The target is the endoribonuclease YbeY from an Acidimicrobiaceae bacterium, with the sequence: MGHTRVTNVSGSSSPAGSTRVHVDVDDRQQAHQFDIDHLVALLASTLAAQHDPLQAGPGQDAAVEQEAEVGLAFISLDEMAELNTAHMGGSGPTDVLAFPIDGVAPAGSIPAGQPAMFGDIVICPAMADRAPQSLADELALLVVHGALHLLGHDHAEPDEAALMKGLEQEMLEQFHKS

The starting design is a 67-residue minibinder: MKTPREIFKEIEKETKELVKEIKKAGYANLEQRKKKFRKNRELLRLFFDNSQDKELQKKTFKVIKML

In silico complex, binder last:
């Protein structure tokens, strides 16, 4: 249904191992055009950089190549309004939702060496287009934001919000604006 | 040819069994985690494809929340 894209990305800017991220893309909207290939690369780079290989457990070699799966969907304003209403109980559309799998699993519950199943990010470009920055920059922010949510980050508390915002800025500086 | 409600019933049954298996065995089984990833995507697509059937959408999202 969507397009599967495979991106082979080093696990961080350090000399540690690499992660092969399989991104399943589903663009369901037609109102906006943007650089999907760039956003896929940004998503893969963010997940690879921020995924902690030590969650793989004792004995995992940092040089070991890791596999990962993630979904990225772009949906219409009406589709997001319906989804967010079901998710949040009537709030109308929002710009991004994340549906994590491994990032919210209990610590230590996933055996070493297994591929990561990160989950799905769902973005509404029509909502992104309402932000004061360019559509390209806002979509990049939402991709990074969604990726951090898939990894279990949250911004409910002030310290969590500050950390997550700092990570967002770091990933955008490294992979989007460079 | 299966209708969207027939497709939902199959996915719902498979998802309920998968959730039970994961609860019993934990997150150790890679194939079950792969199925969970695929079921999430199938349910989201079913949700988006059936905007004219709000009851189906509501039921579909309840299954998404089980995952």
């Amino acid at each position: 249904m969507g397009h599967t894209r495979v991106t082979n990305v080093s696990g961080s800017s350090s000399p540690a191992g690499s992660t092969r991220v399989h991104v399943d893309v589903d663009d369901r909207q037609q109102a906006h055009q943007f650089d999907i290939d760039h956003l896929v690369a940004l998503l893969a780079s963010t997940l690879a950089a921020q995924h902690d290989p030590l969650q793989a457990g004792p004995g995992q070699d940092a040089a070991v190549e890791q596999e990962a799966e993630v979904g990225l969907a772009f949906i219409s304003l009406d589709e997001m309004a319906e989804l967010n209403t079901a998710h949040m109980g009537g709030s109308g559309p929002t710009d991004v939702l994340a549906f994590p799998i491994d990032g919210v699993a209990p610590a230590g519950s996933i055996p070493a060496g297994q591929p990561a199943m990160f989950g799905d990010i769902v973005i509404c470009p029509a909502m992104a287009d309402r932000a004061p920055q360019s559509l390209a920059d806002e979509l990049a922010l939402l991709v990074v934001h969604g990726a951090l949510h898939l990894l279990g980050h949250d911004h409910a508390e002030p310290d969590e919000a500050a950390l997550m915002k700092g990570l967002e800025q770091e990933m955008l500086e490294q992979f989007h604006k460079s | 040819m299966k209708t969207p409600r027939e497709i939902f019933k199959e996915i719902e049954k498979e998802t309920k069994e998968l959730v039970k298996e994961i609860k019993k065995a934990g997150y150790a089984n890679l194939e079950q985690r792969k199925k969970k990833f695929r079921k999430n995507r199938e349910l989201l697509r079913l949700f988006f494809d059936n905007s004219q059937d709000k009851e189906l959408q509501k039921k579909t999202f309840k299954v998404i929340k089980m995952l």

The binder's second and third helices lie across a site combining hydrophobic target residues (I75, L83, F99, I101, M117) with charged ones (D24, R28, E69, E82, D102, D120). Every structure and effect described here is computed, and no binding has been measured. Each step mutates the incumbent, the best design so far.

## Step 1: positions 45 and 51

The first variant is R45->Q + S51->D. Binder R45 forms a salt bridge with target D26, touches target M1 and sits near the like-charged R28, while S51 only grazes target E82. In our computational screen, the pair is predicted to weaken binding greatly. No reliable complex emerges. The lost bridge and an acid placed near E82 are both plausible causes.

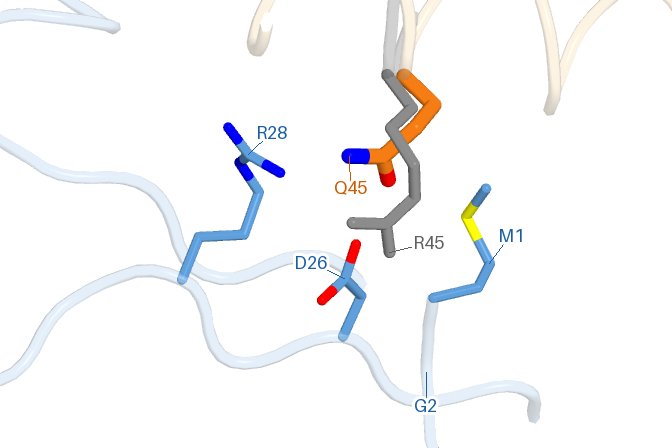
R45->Q beside target D26 and R28, with the old side chain gray, the new one orange and target residues blue. These views use one predicted model apiece and draw its polar contacts as dashes; the text goes by what most predictions agree on, which may be fewer bonds.

## Step 2: position 48

F48->L replaces a ring that rests against target R28, I75, E79 and L83. With it in place, the target is predicted to be engaged better than by the incumbent, and the mutation is carried forward. Leucine gives up L83 but keeps the other contacts, and its backbone gains a hydrogen bond to R28. A smaller, still hydrophobic side chain may let the helix settle more comfortably.

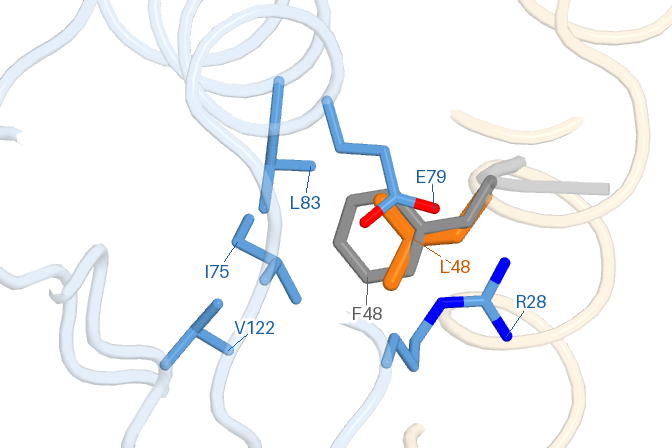
F48->L among target R28, I75, E79 and L83.

## Step 3: positions 41 and 51

In R41->Y + S51->E, the arginine being replaced forms salt bridges with target D24 and D120, and the serine lies at the edge of E82. Provided both mutations are present, the binder's hold is expected to loosen sharply. The model cannot place this variant with confidence. Tyrosine offers the aspartates no countercharge, and glutamate may repel E82.

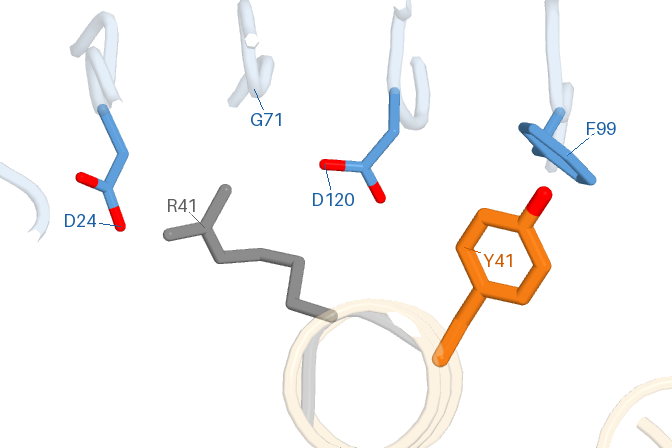
R41->Y near target D24 and D120, with the variant laid onto the earlier design's pose.

## Step 4: positions 40 and 48

N40->G + L48->N alters an asparagine hydrogen-bonded to target D120 and the leucine lying against R28, I75 and E79. Taken together, they appear in the model to disfavor binding strongly, leaving the arrangement uncertain. Glycine may destabilize the helix, and asparagine is probably too polar to cover I75.

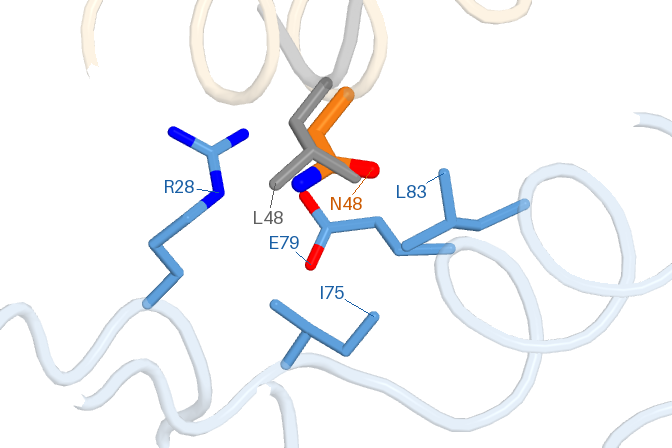
L48->N beside target R28, I75, E79 and L83.

## Step 5: positions 37 and 48

F37->A + L48->E changes the same leucine and a ring spanning target E69, V70, I101, M117 and G119. Our screen predicts much weaker binding and finds no dependable placement. Alanine presumably leaves a gap, while glutamate brings a like charge toward target E79.

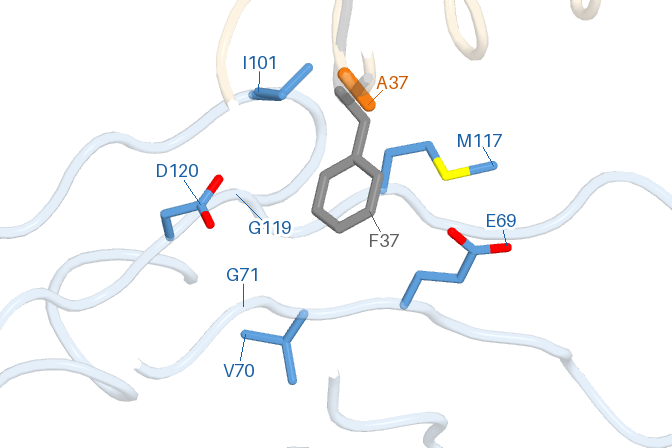
F37->A among target E69, V70, I101, M117 and G119.

## Step 6: positions 34 and 48

K34->L + L48->I pairs a mutation at the lysine touching target M117 with an isomer swap beside R28, I75 and E79. With these in place, predicted engagement is far worse than the incumbent's. L34 still meets M117, but I48 loses I75 and the backbone hydrogen bond to R28. New contacts from binder Y27 to target D102 and I110 evidently do not compensate.

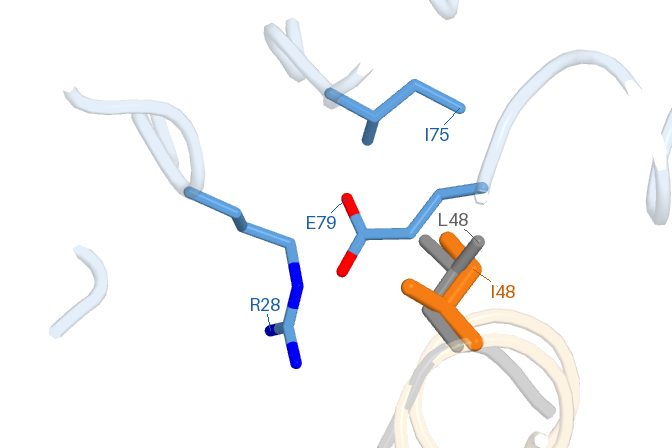
L48->I beside target R28, I75 and E79.

## Step 7: positions 40 and 48

N40->V + L48->A again replaces the hydrogen-bond partner of target D120 and the leucine covering I75. Provided both are present, the modelled hold loosens severely, and no trustworthy pose remains. Valine's side chain cannot form the hydrogen bond, and alanine is probably too short to fill leucine's place.

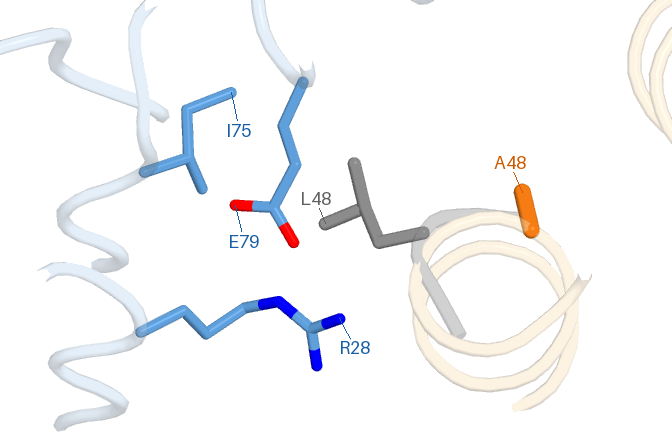
L48->A near target R28, I75 and E79, with the variant laid onto the earlier design's pose.

## Step 8: positions 30 and 57

L30->V + Q57->Y changes a leucine resting on target P115 and a glutamine hydrogen-bonded to target E82. As a pair, they appear to disfavor binding heavily in the prediction. V30 touches Q114 instead of P115, and Y57 leans against E82 without the hydrogen bond. Either loss could be responsible.

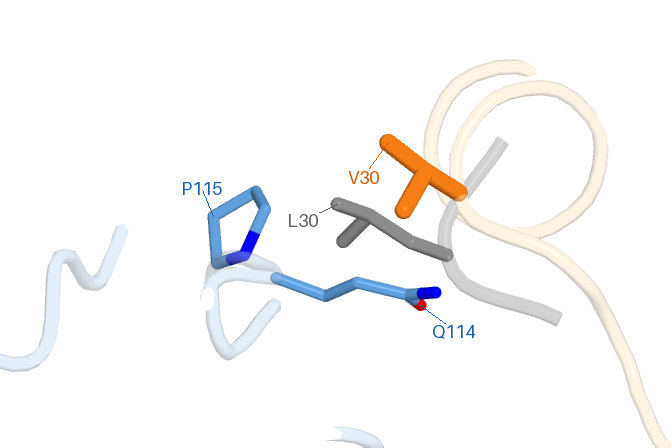
L30->V beside target Q114 and P115.

## Step 9: position 37

F37->L mutates only the ring that spans target E69, V70, I101, M117 and G119. In our screen, it is predicted to weaken binding greatly. The binder shifts, and L37 retains only I101. Hydrophobicity alone seems insufficient here, perhaps because leucine cannot reach the strand carrying E69 and V70.

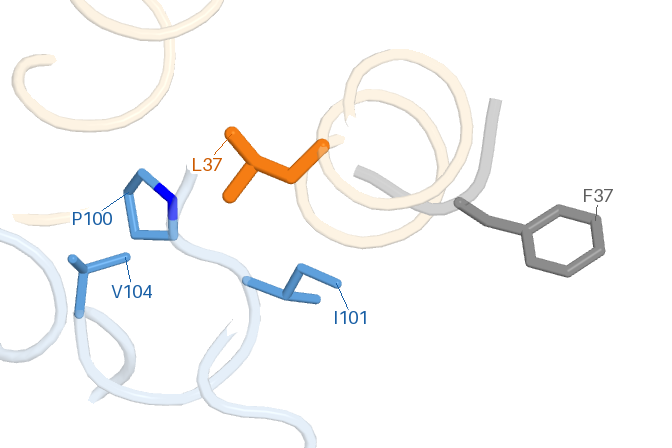
F37->L near target P100, I101 and V104, with the old binder laid onto the new pose.

## Step 10: position 48

L48->I now isolates the swap beside target R28, I75 and E79. With it in place, the target is predicted to be engaged worse than by the incumbent. I75 and the backbone hydrogen bond are again lost, suggesting that branching next to the backbone fits poorly. The decline is smaller than in step 6, so K34->L probably added a cost there, although its contacts do not show why.

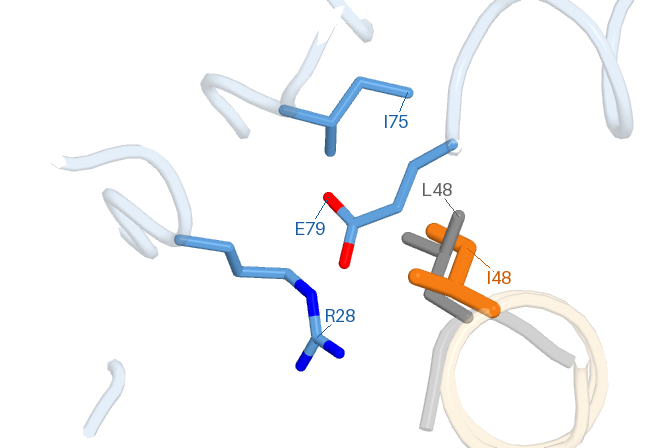
L48->I alone, with target R28, I75 and E79.

## Step 11: positions 37 and 61

F37->L + F61->Y revisits the ring beside target V70 and I101 and adds a hydroxyl to the one touching L83, A86, H87 and F99. Provided both are present, the hold is expected to slacken greatly, and the model settles on no convincing complex. F37->L is already costly alone, so little can be concluded about tyrosine.

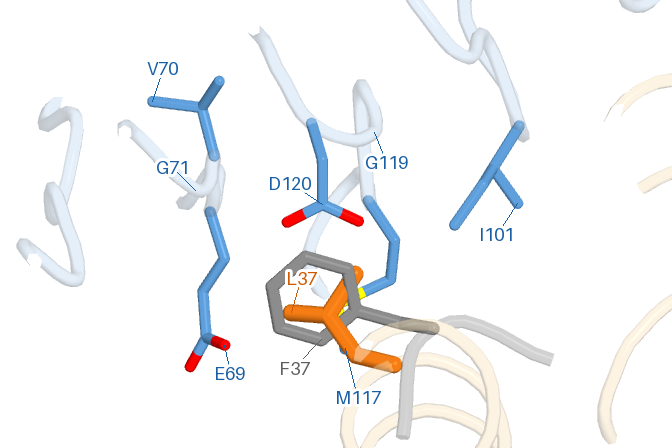
F37->L among target E69, V70, I101, M117 and G119.

## Step 12: positions 41 and 48

R41->K + L48->W replaces the arginine bridging target D24 and D120 and the leucine against R28, I75 and E79. Together they appear to disfavor modelled binding strongly. Yet K41 keeps both salt bridges, and W48 additionally reaches L83 and V122, though without the backbone hydrogen bond. The contacts do not readily explain so large a decline.

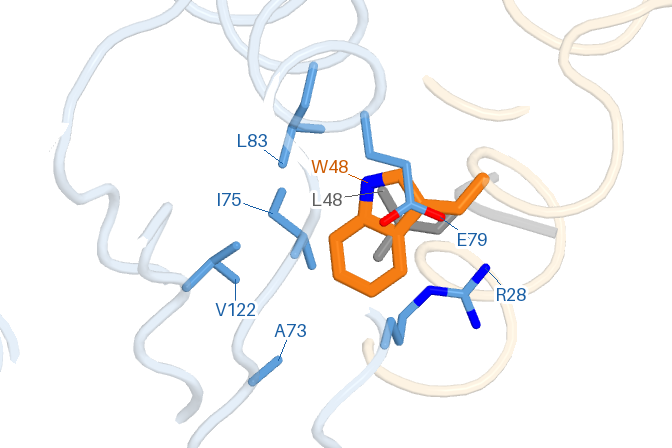
L48->W among target R28, I75, E79, L83 and V122.

## Step 13: positions 30 and 37

L30->I + F37->M changes the leucine on target P115 and the ring spanning E69, V70, I101, M117 and G119. Our screen predicts weaker binding. I30 keeps P115 and adds Q114, and M37 preserves all the ring's contacts, consistent with length mattering there. Elsewhere, binder R33 loses target I110 and binder L44 loses D120, which may contribute to the decline.

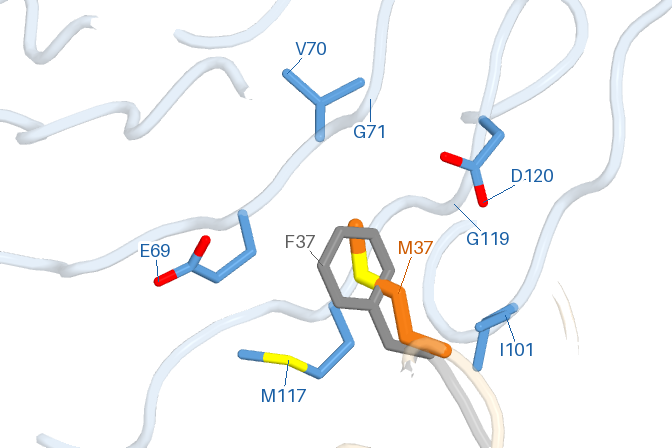
F37->M among target E69, V70, I101, M117 and G119.

## Step 14: positions 1 and 37

M1->S + F37->R alters the binder's first residue, which has no lasting target contact, and the ring beside target E69, V70, I101, M117 and G119. With these in place, predicted engagement is better than the incumbent's, and both are carried forward. R37 forms salt bridges with D24, E69 and D120 and hydrogen-bonds to the V70 backbone, while still lying against V70, I101 and G119. Its long chain seems to stand in for the ring while delivering charge to an acidic cluster. S1 remains uninvolved, so arginine is the likelier cause, though it is not tested alone.

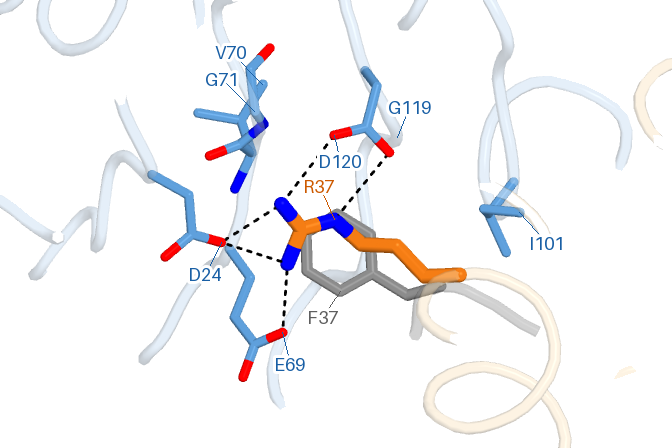
F37->R with target D24, E69, V70, I101 and D120.

## Step 15: positions 41 and 61

R41->Q + F61->M replaces an arginine that now bridges target D24 and touches D120, and the ring against L83, A86, H87 and F99. Provided both are present, the predicted hold loosens sharply. Q41 offers only a hydrogen bond to D120, and M61 loses L83 and F99. Reduced charge pairing and hydrophobic cover could each account for this.

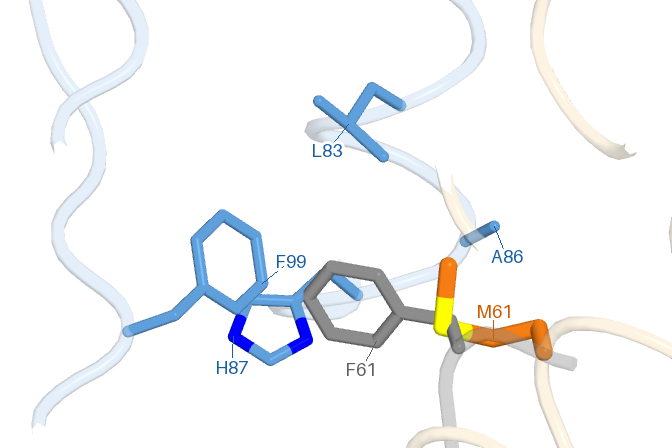
F61->M beside target L83, A86, H87 and F99.

## The resulting design and its site

The best design carries M1->S + F37->R + F48->L and is predicted, with a confidently modelled interface, to bind far better than the start: SKTPREIFKEIEKETKELVKEIKKAGYANLEQRKKKRRKNRELLRLFLDNSQDKELQKKTFKVIKML

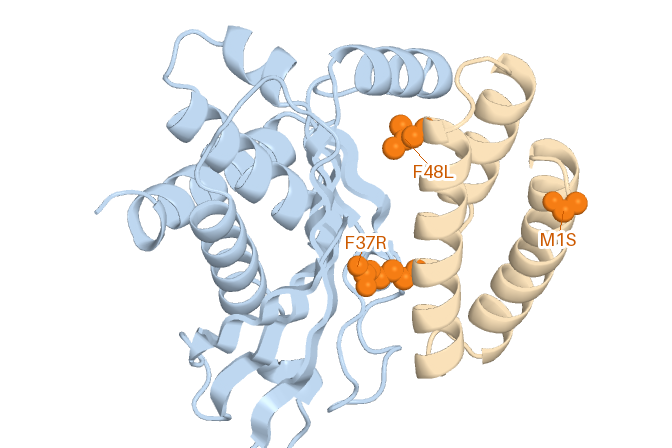
The final complex, with the target pale blue, the binder pale orange and the side chains that differ from the start as orange spheres.

The predictions favor long, positive side chains facing the target's D24, E69 and D120, supplied by arginines at binder positions 37 and 41. At position 48 they favor leucine over phenylalanine or isoleucine. Its backbone hydrogen bond is absent from the final model, where it touches target R28, E79 and L83, so shape may be what matters most.

Binder F47 and F61 cover the hydrophobic surface around target L83 and A86, and binder L30 covers P115. Polar anchors run from binder R33 to target D102, from D49 to R28, and from K54 and Q57 to E82. None of these is tested individually.

The predictions argue against leucine at 37 and isoleucine at 48. More tentatively, since the evidence comes from paired mutations, they disfavor alanine at 37, tiny, polar or very bulky residues at 48, acids at 51, and replacing binder N40, R41 or R45.